User: The target is a DNA-binding protein from Balneolales.

Target sequence: MKRSIYVETTIFSYLTGKPSANLINAARQQTTNLWWEKRRKDFRLFVALPVIDEASNGDPDAAAKRLAVIRKIPVIGLTPQASVLASFLIKETPFPVNAEVDALHIAIACVNQFDFILTWNFKHIANAEIRSKLEILVESQGYRLPVICTPEEFVY

Starting binder: MSIEEAFKALAIRLGLSDEELKVLIKKFKKAKKKKGKGHGNSSIITIMVYLFEKYDLEAVIKFIKAIQ

Every structure and effect on binding here comes from computation rather than laboratory measurement.

Is binding impaired by the binder substitutions Asn41Ala and Gln68Gly?

Reply: Yes, it is predicted to be impaired, so the starting design remains the parent. Asn41 grazes target Asp53, and Gln68 hydrogen-bonds to the backbone of target Ser56. Glycine has no side chain to make that bond, but the variant has no reliable pose, and neither substitution can be blamed individually.

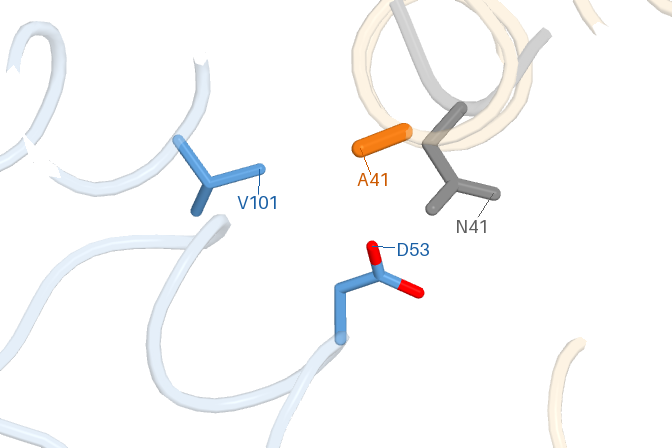
Asn41Ala near target Asp53 and Val101, with the old side chain gray, the new one orange and target residues blue. Each close-up shows one of several predicted models, with close polar atoms joined by dashes; the text goes by what most predictions agree on, which may be fewer bonds.

User: Rate Glu53Leu as positive, negative or null for affinity.

Reply: Most likely strongly negative. Glu53, in the binder's third helix, only brushes target Leu78. With leucine there, no convincing complex emerges, and so light a contact doesn't explain why.

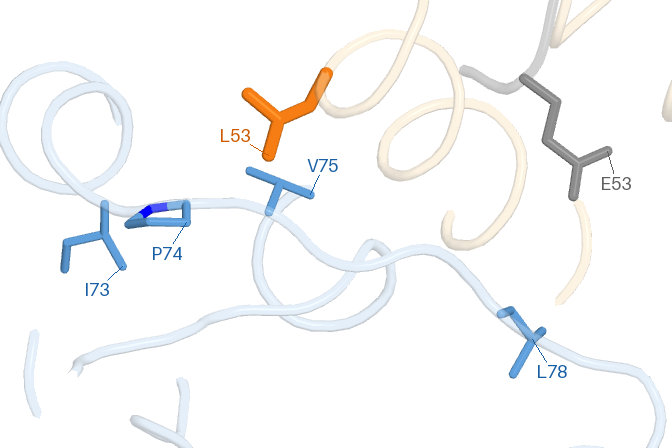
Glu53Leu overlaid on the parent's pose, near target Val75 and Leu78.

User: What happens to binding with Phe52Leu, Leu57Phe and Glu58Thr?

Reply: It likely drops sharply. In the parent, Phe52 rests against target Leu49, Val75 and Gly77. On the fourth helix, Leu57 meets target Ile52 and Val75, and Glu58 forms a salt bridge with target Arg71. Reshaping the hydrophobic contacts and removing the charge could both matter, but the variant's placement is too uncertain to say.

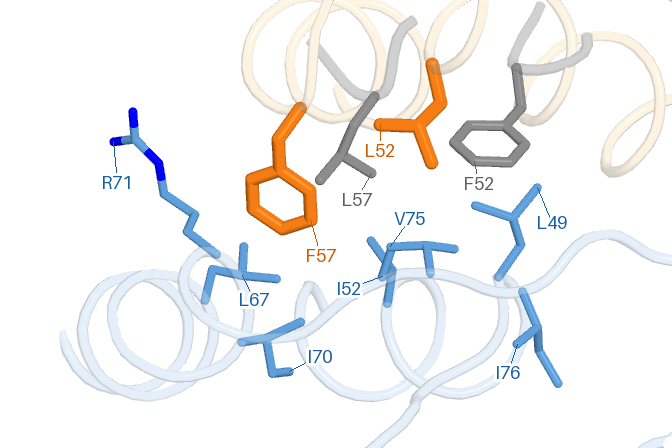
Leu57Phe and Phe52Leu near target Leu49, Ile52 and Val75.

User: Does a variant with Met48Trp, Glu53Met and Leu57Thr bind more tightly than the parent?

Reply: No, far less tightly, by prediction, and it has no dependable pose. The flexible Met48 lies against target Leu49, Ile52 and Asp53. Tryptophan may be too bulky there, while threonine at 57 offers less hydrophobic surface, and Glu53 is lost too.

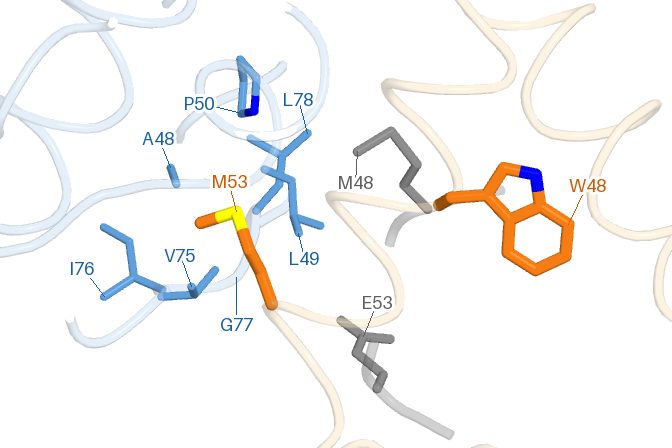
Met48Trp and Glu53Met overlaid on the parent's pose, near target Leu49 and Leu78.

User: True or false: Phe52Leu with Ile61Gln would boost affinity.

Reply: False; predicted affinity falls steeply. Besides losing the Phe52 ring, the binder puts a polar group at 61, where isoleucine skims target Ile52 and Arg71. The resulting complex is too uncertain to read.

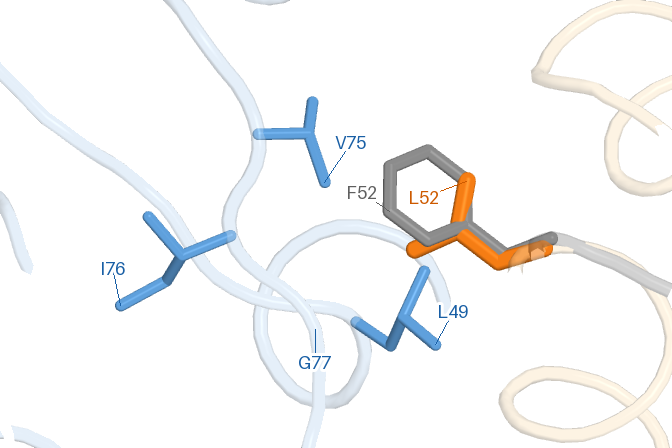
Phe52Leu overlaid on the parent's pose, near target Leu49, Val75 and Gly77.

User: Sort Phe52Leu alone into one of three bins: stronger binder, weaker binder or no change.

Reply: A much weaker binder, as modelled. This substitution alone leaves the binder without a credible pose, suggesting that this parent depends on the broad ring reaching target Val75 and Gly77.

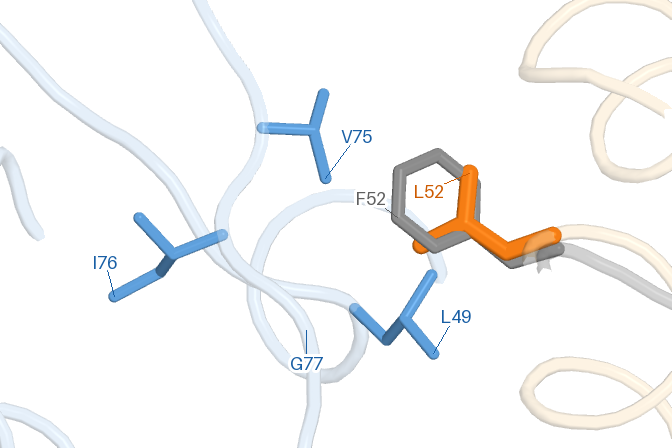
Phe52Leu near target Leu49, Val75 and Gly77.

User: Is binding impaired by Val49Asn?

Reply: Not at all; it is predicted to be enhanced, and this variant becomes the parent. Like valine, asparagine sits against target Leu49 and Leu78, but it also hydrogen-bonds to the Leu78 backbone. Loops often leave backbone groups available, and pairing with one plausibly anchors the helix. Binder Ile45 also gains contact with target Leu104.

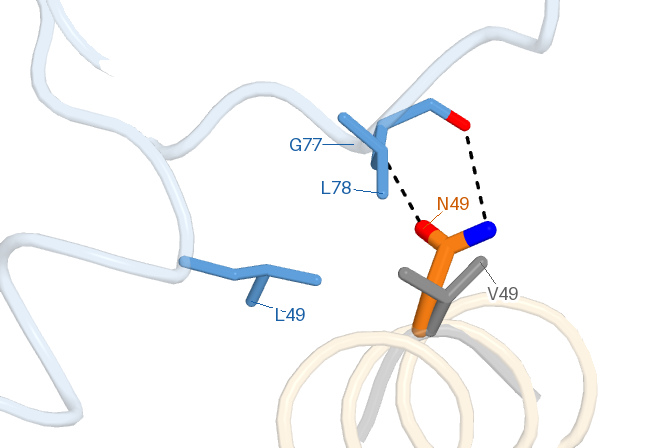
Val49Asn near target Leu49, Gly77 and Leu78.

User: Rate Lys35Arg with Phe52Leu as positive, negative or null.

Reply: Null, most likely, so the parent stays. Neither residue at loop position 35 engages the target steadily. Leu52 keeps target Leu49 but loses Val75 and Gly77; binder Leu57 gains target Arg71, while Ile45 loses target Leu104. Perhaps the Asn49 anchor makes the ring less necessary, though Arg35 could also contribute.

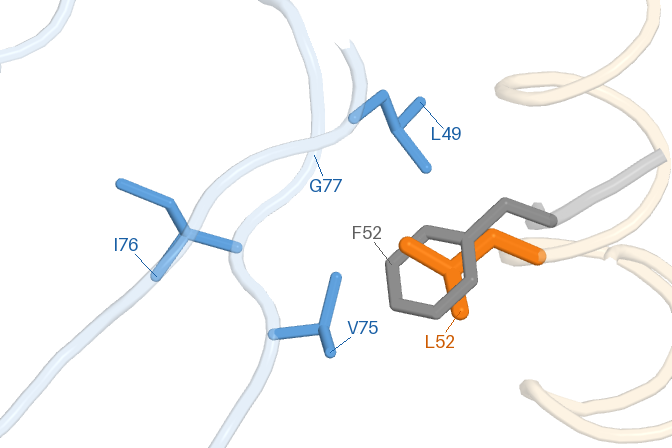
Phe52Leu beside target Leu49, Val75 and Gly77.

User: What happens to binding with His39Thr, Ile45Leu and Asn49Arg?

Reply: It likely goes down. Arg49 still touches target Leu78 but loses the backbone hydrogen bond and target Leu49. Residue 45 keeps target Pro50 but trades Asp53 and Leu104 for Leu49, and Thr39 makes only a glancing contact with target Glu100. Changes at either 45 or 49 could account for the decline.

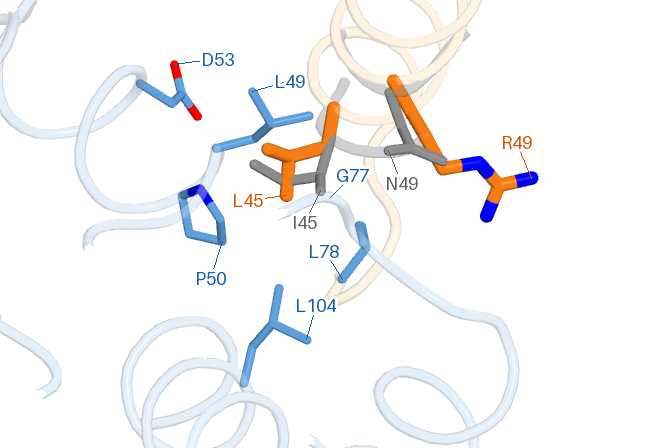
Ile45Leu and Asn49Arg near target Leu49, Pro50, Leu78 and Leu104.

User: Does the variant with Ile44Val and Asn49Val bind more tightly than the parent?

Reply: No, it is expected to bind less tightly. Residue 44 just grazes target Asp53 either way. Restoring Val49 removes the hydrogen bond to target Leu78, and Ile45 leaves target Leu104. This mirrors the Val49Asn step, pointing to position 49.

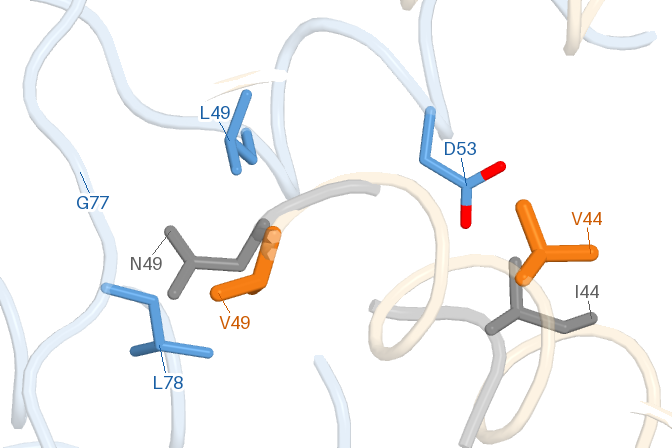
Asn49Val and Ile44Val near target Leu49, Asp53 and Leu78.

User: True or false: Ile44His, Ile45Arg and Met48Asp would boost affinity.

Reply: False; computed affinity plunges, and no trustworthy pose remains. Ile45 and Met48 cover a largely nonpolar patch that includes target Leu49, Pro50, Ile52 and Leu104. Burying charges there is probably costly, and Asp48 might also repel target Asp53.

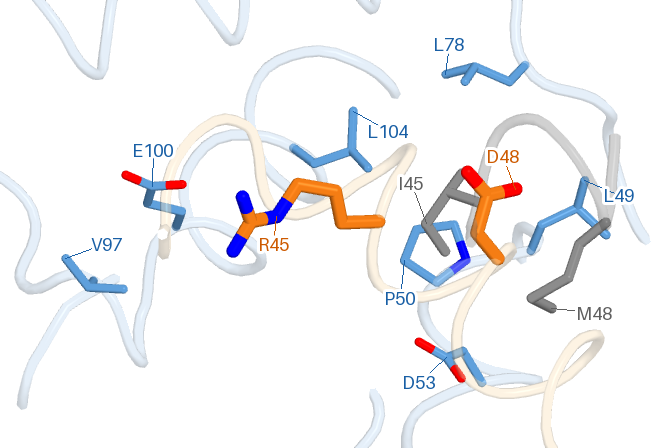
Ile45Arg and Met48Asp overlaid on the parent's pose, near target Leu49, Pro50, Asp53 and Leu104.

User: Which bin fits Ala9Glu with Lys62Asn: stronger, weaker or no change?

Reply: A stronger binder in the prediction, and the new parent. Neither position contacts the target steadily, before or after. The pose shifts, letting binder Lys32 form a salt bridge with target Asp53 and hydrogen bonds to its backbone and to target Ser56. Binder Leu57 loses target Ile52, and Ile64 loses target Ser56. The benefit seems indirect, and the contacts don't reveal which substitution drives it.

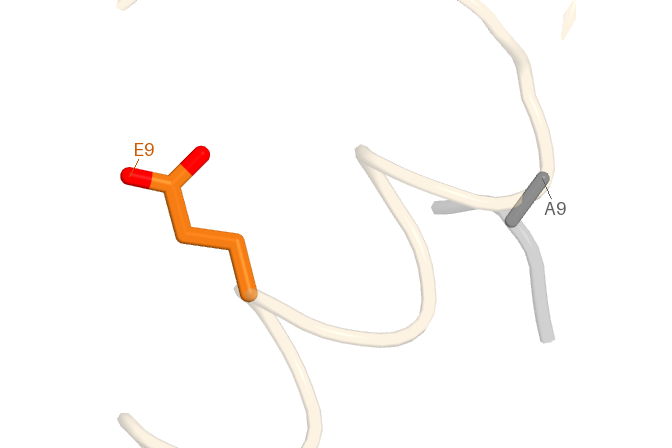
Ala9Glu with the old binder overlaid on the new pose and no target residue close enough to draw.

User: Is binding impaired by Phe7Ile, Gly38Pro and Ile64Leu?

Reply: No, the prediction improves, and all three carry forward. Ile64 only skims the target, whereas Leu64 settles against target Ile52, Asp53 and Ser56. Position 7 stays off the interface, and Pro38 gives up faint contacts with target Glu54 and Asn57. The pose shifts again: binder Lys32 loses its bonds, Lys35 hydrogen-bonds to target Asn57, and Asn41 meets target Val101. A better fit at 64 or a stiffer loop may help, but neither is isolated.

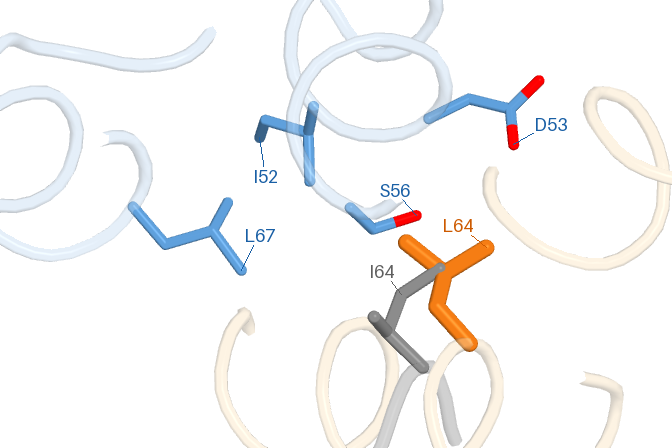
Ile64Leu near target Ile52, Asp53 and Ser56.

User: Is Ile45Leu alone positive, negative or null?

Reply: Most likely very negative. Isoleucine spans target Pro50 and Leu104; leucine keeps Pro50 but swaps Leu104 for Leu49 and Leu78. Despite some gains elsewhere, binder Lys35, Asn41 and Leu64 lose target Asn57, Val101 and Asp53, respectively. The two side chains are isomers, so branching apparently matters here.

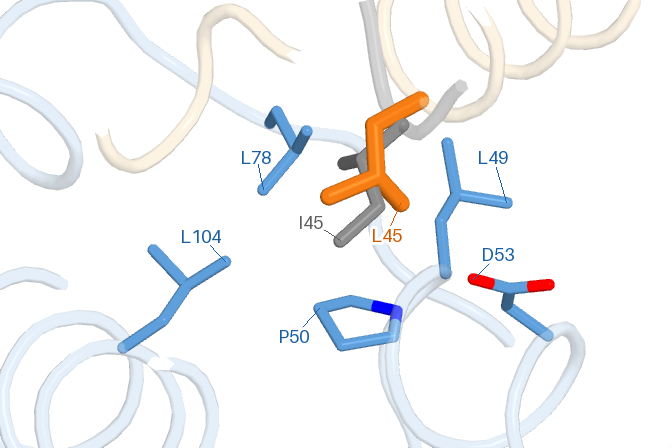
Ile45Leu among target Leu49, Pro50, Leu78 and Leu104.

User: What happens to binding with Lys27Thr, Ile45Leu and Gln68Lys?

Reply: It likely falls a long way. Position 27 stays clear of the target, and Leu45 again misses target Leu104. Lys68 exchanges the backbone bond to target Ser56 for a salt bridge with target Asp53 and hydrogen bonds to Asp53, Ser56 and Asn57. The same Lys35, Asn41 and Leu64 contacts disappear.

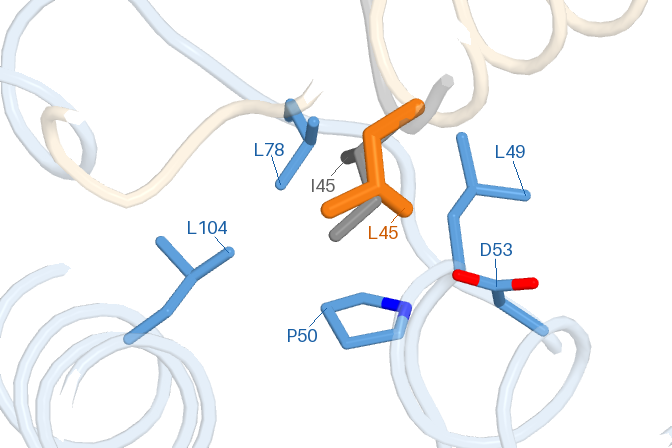
Ile45Leu near target Leu49, Pro50 and Leu104.

User: Does Gln68Lys alone give tighter binding than the parent?

Reply: No, much looser binding is predicted. Lys68 makes the same polar contacts, but binder Lys35 loses target Asn57, Ile45 loses target Leu104, and Leu64 loses target Asp53. An attractive local salt bridge seems to come at the expense of the wider fit.

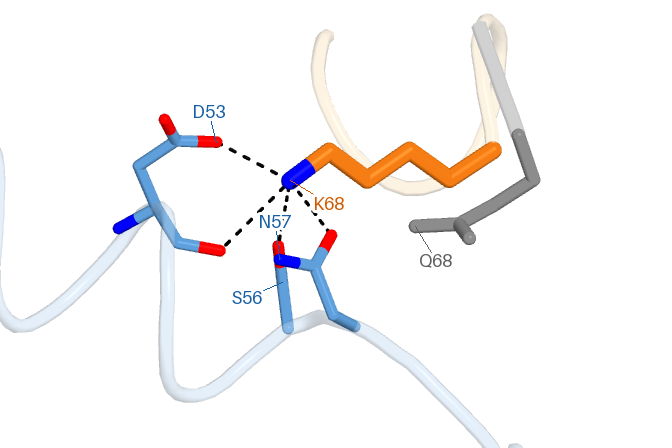
Gln68Lys near target Asp53, Ser56 and Asn57.

User: True or false: Lys37Ser with Gln68Lys would boost affinity.

Reply: False; modelled affinity drops heavily. Ser37 brushes target Glu100, and Lys68 merely leans on target Ser56, without glutamine's hydrogen bond. Binder Asn41 moves from target Val101 to Ser83, and the Lys35 bond and Ile45's contact with target Leu104 vanish again. Lysine at 68 appears unfavorable with or without its salt bridge.

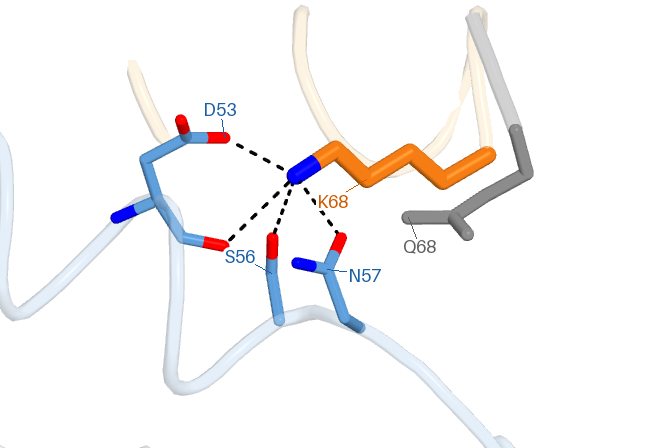
Gln68Lys beside target Asp53, Ser56 and Asn57.

User: Sort Glu53Asp with Glu58Tyr: stronger, weaker or no change?

Reply: Far weaker, according to the prediction. Neither new residue holds a steady contact, so the salt bridge to target Arg71 and the light touch on target Leu78 are gone. Binder Lys32 regains its bonds, but Lys35, Ile45 and Leu64 each lose a partner. The missing salt bridge is a plausible cause, though changing Glu53 also hurt on its own earlier.

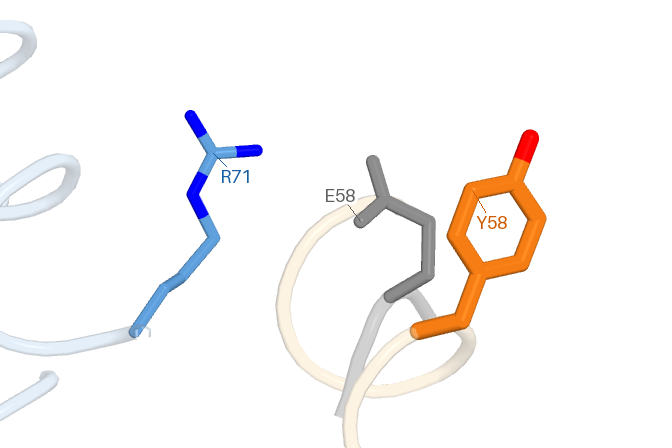
Glu58Tyr near target Arg71.

User: Which design is best overall, and what does this target want?

Reply: The best carries Phe7Ile, Ala9Glu, Gly38Pro, Val49Asn, Lys62Asn and Ile64Leu. It is predicted to bind far better than the start, with a confidently modelled interface.

Final binder: MSIEEAIKELAIRLGLSDEELKVLIKKFKKAKKKKGKPHGNSSIITIMNYLFEKYDLEAVINFLKAIQ

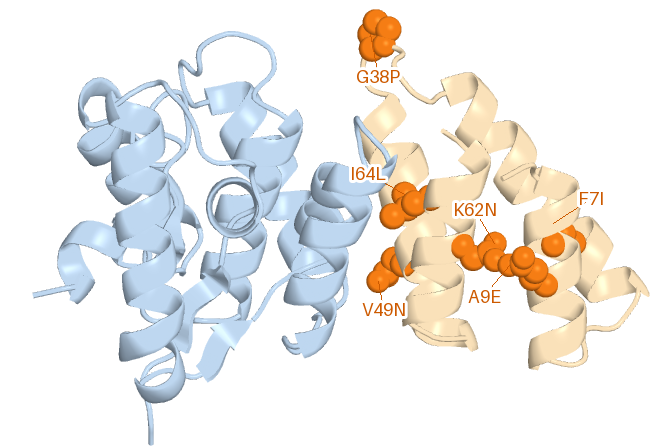
The final complex, with the target pale blue, the binder pale orange and side chains that differ from the start as orange spheres.

The predictions favor a hydrophobic center on the binder's third and fourth helices. Ile45 reaches target Pro50 and Leu104, Met48 and Phe52 gather around target Leu49, Leu57 meets target Val75, and Leu64 covers target Ile52. Phe52's ring appears less critical once Asn49 is present.

Around that center, they favor well-placed polar side chains, most clearly Asn49 bonding to the target's Leu78 backbone. The best design also pairs Glu58 with target Arg71, Gln68 with the target's Ser56 backbone, Lys35 with target Asn57, and His39 with target Glu100.

They argue against leucine at 45, lysine at 68, replacing Glu53 and, less certainly, burying charges at 45 and 48. A new contact is best judged alongside whatever the rest of the interface loses.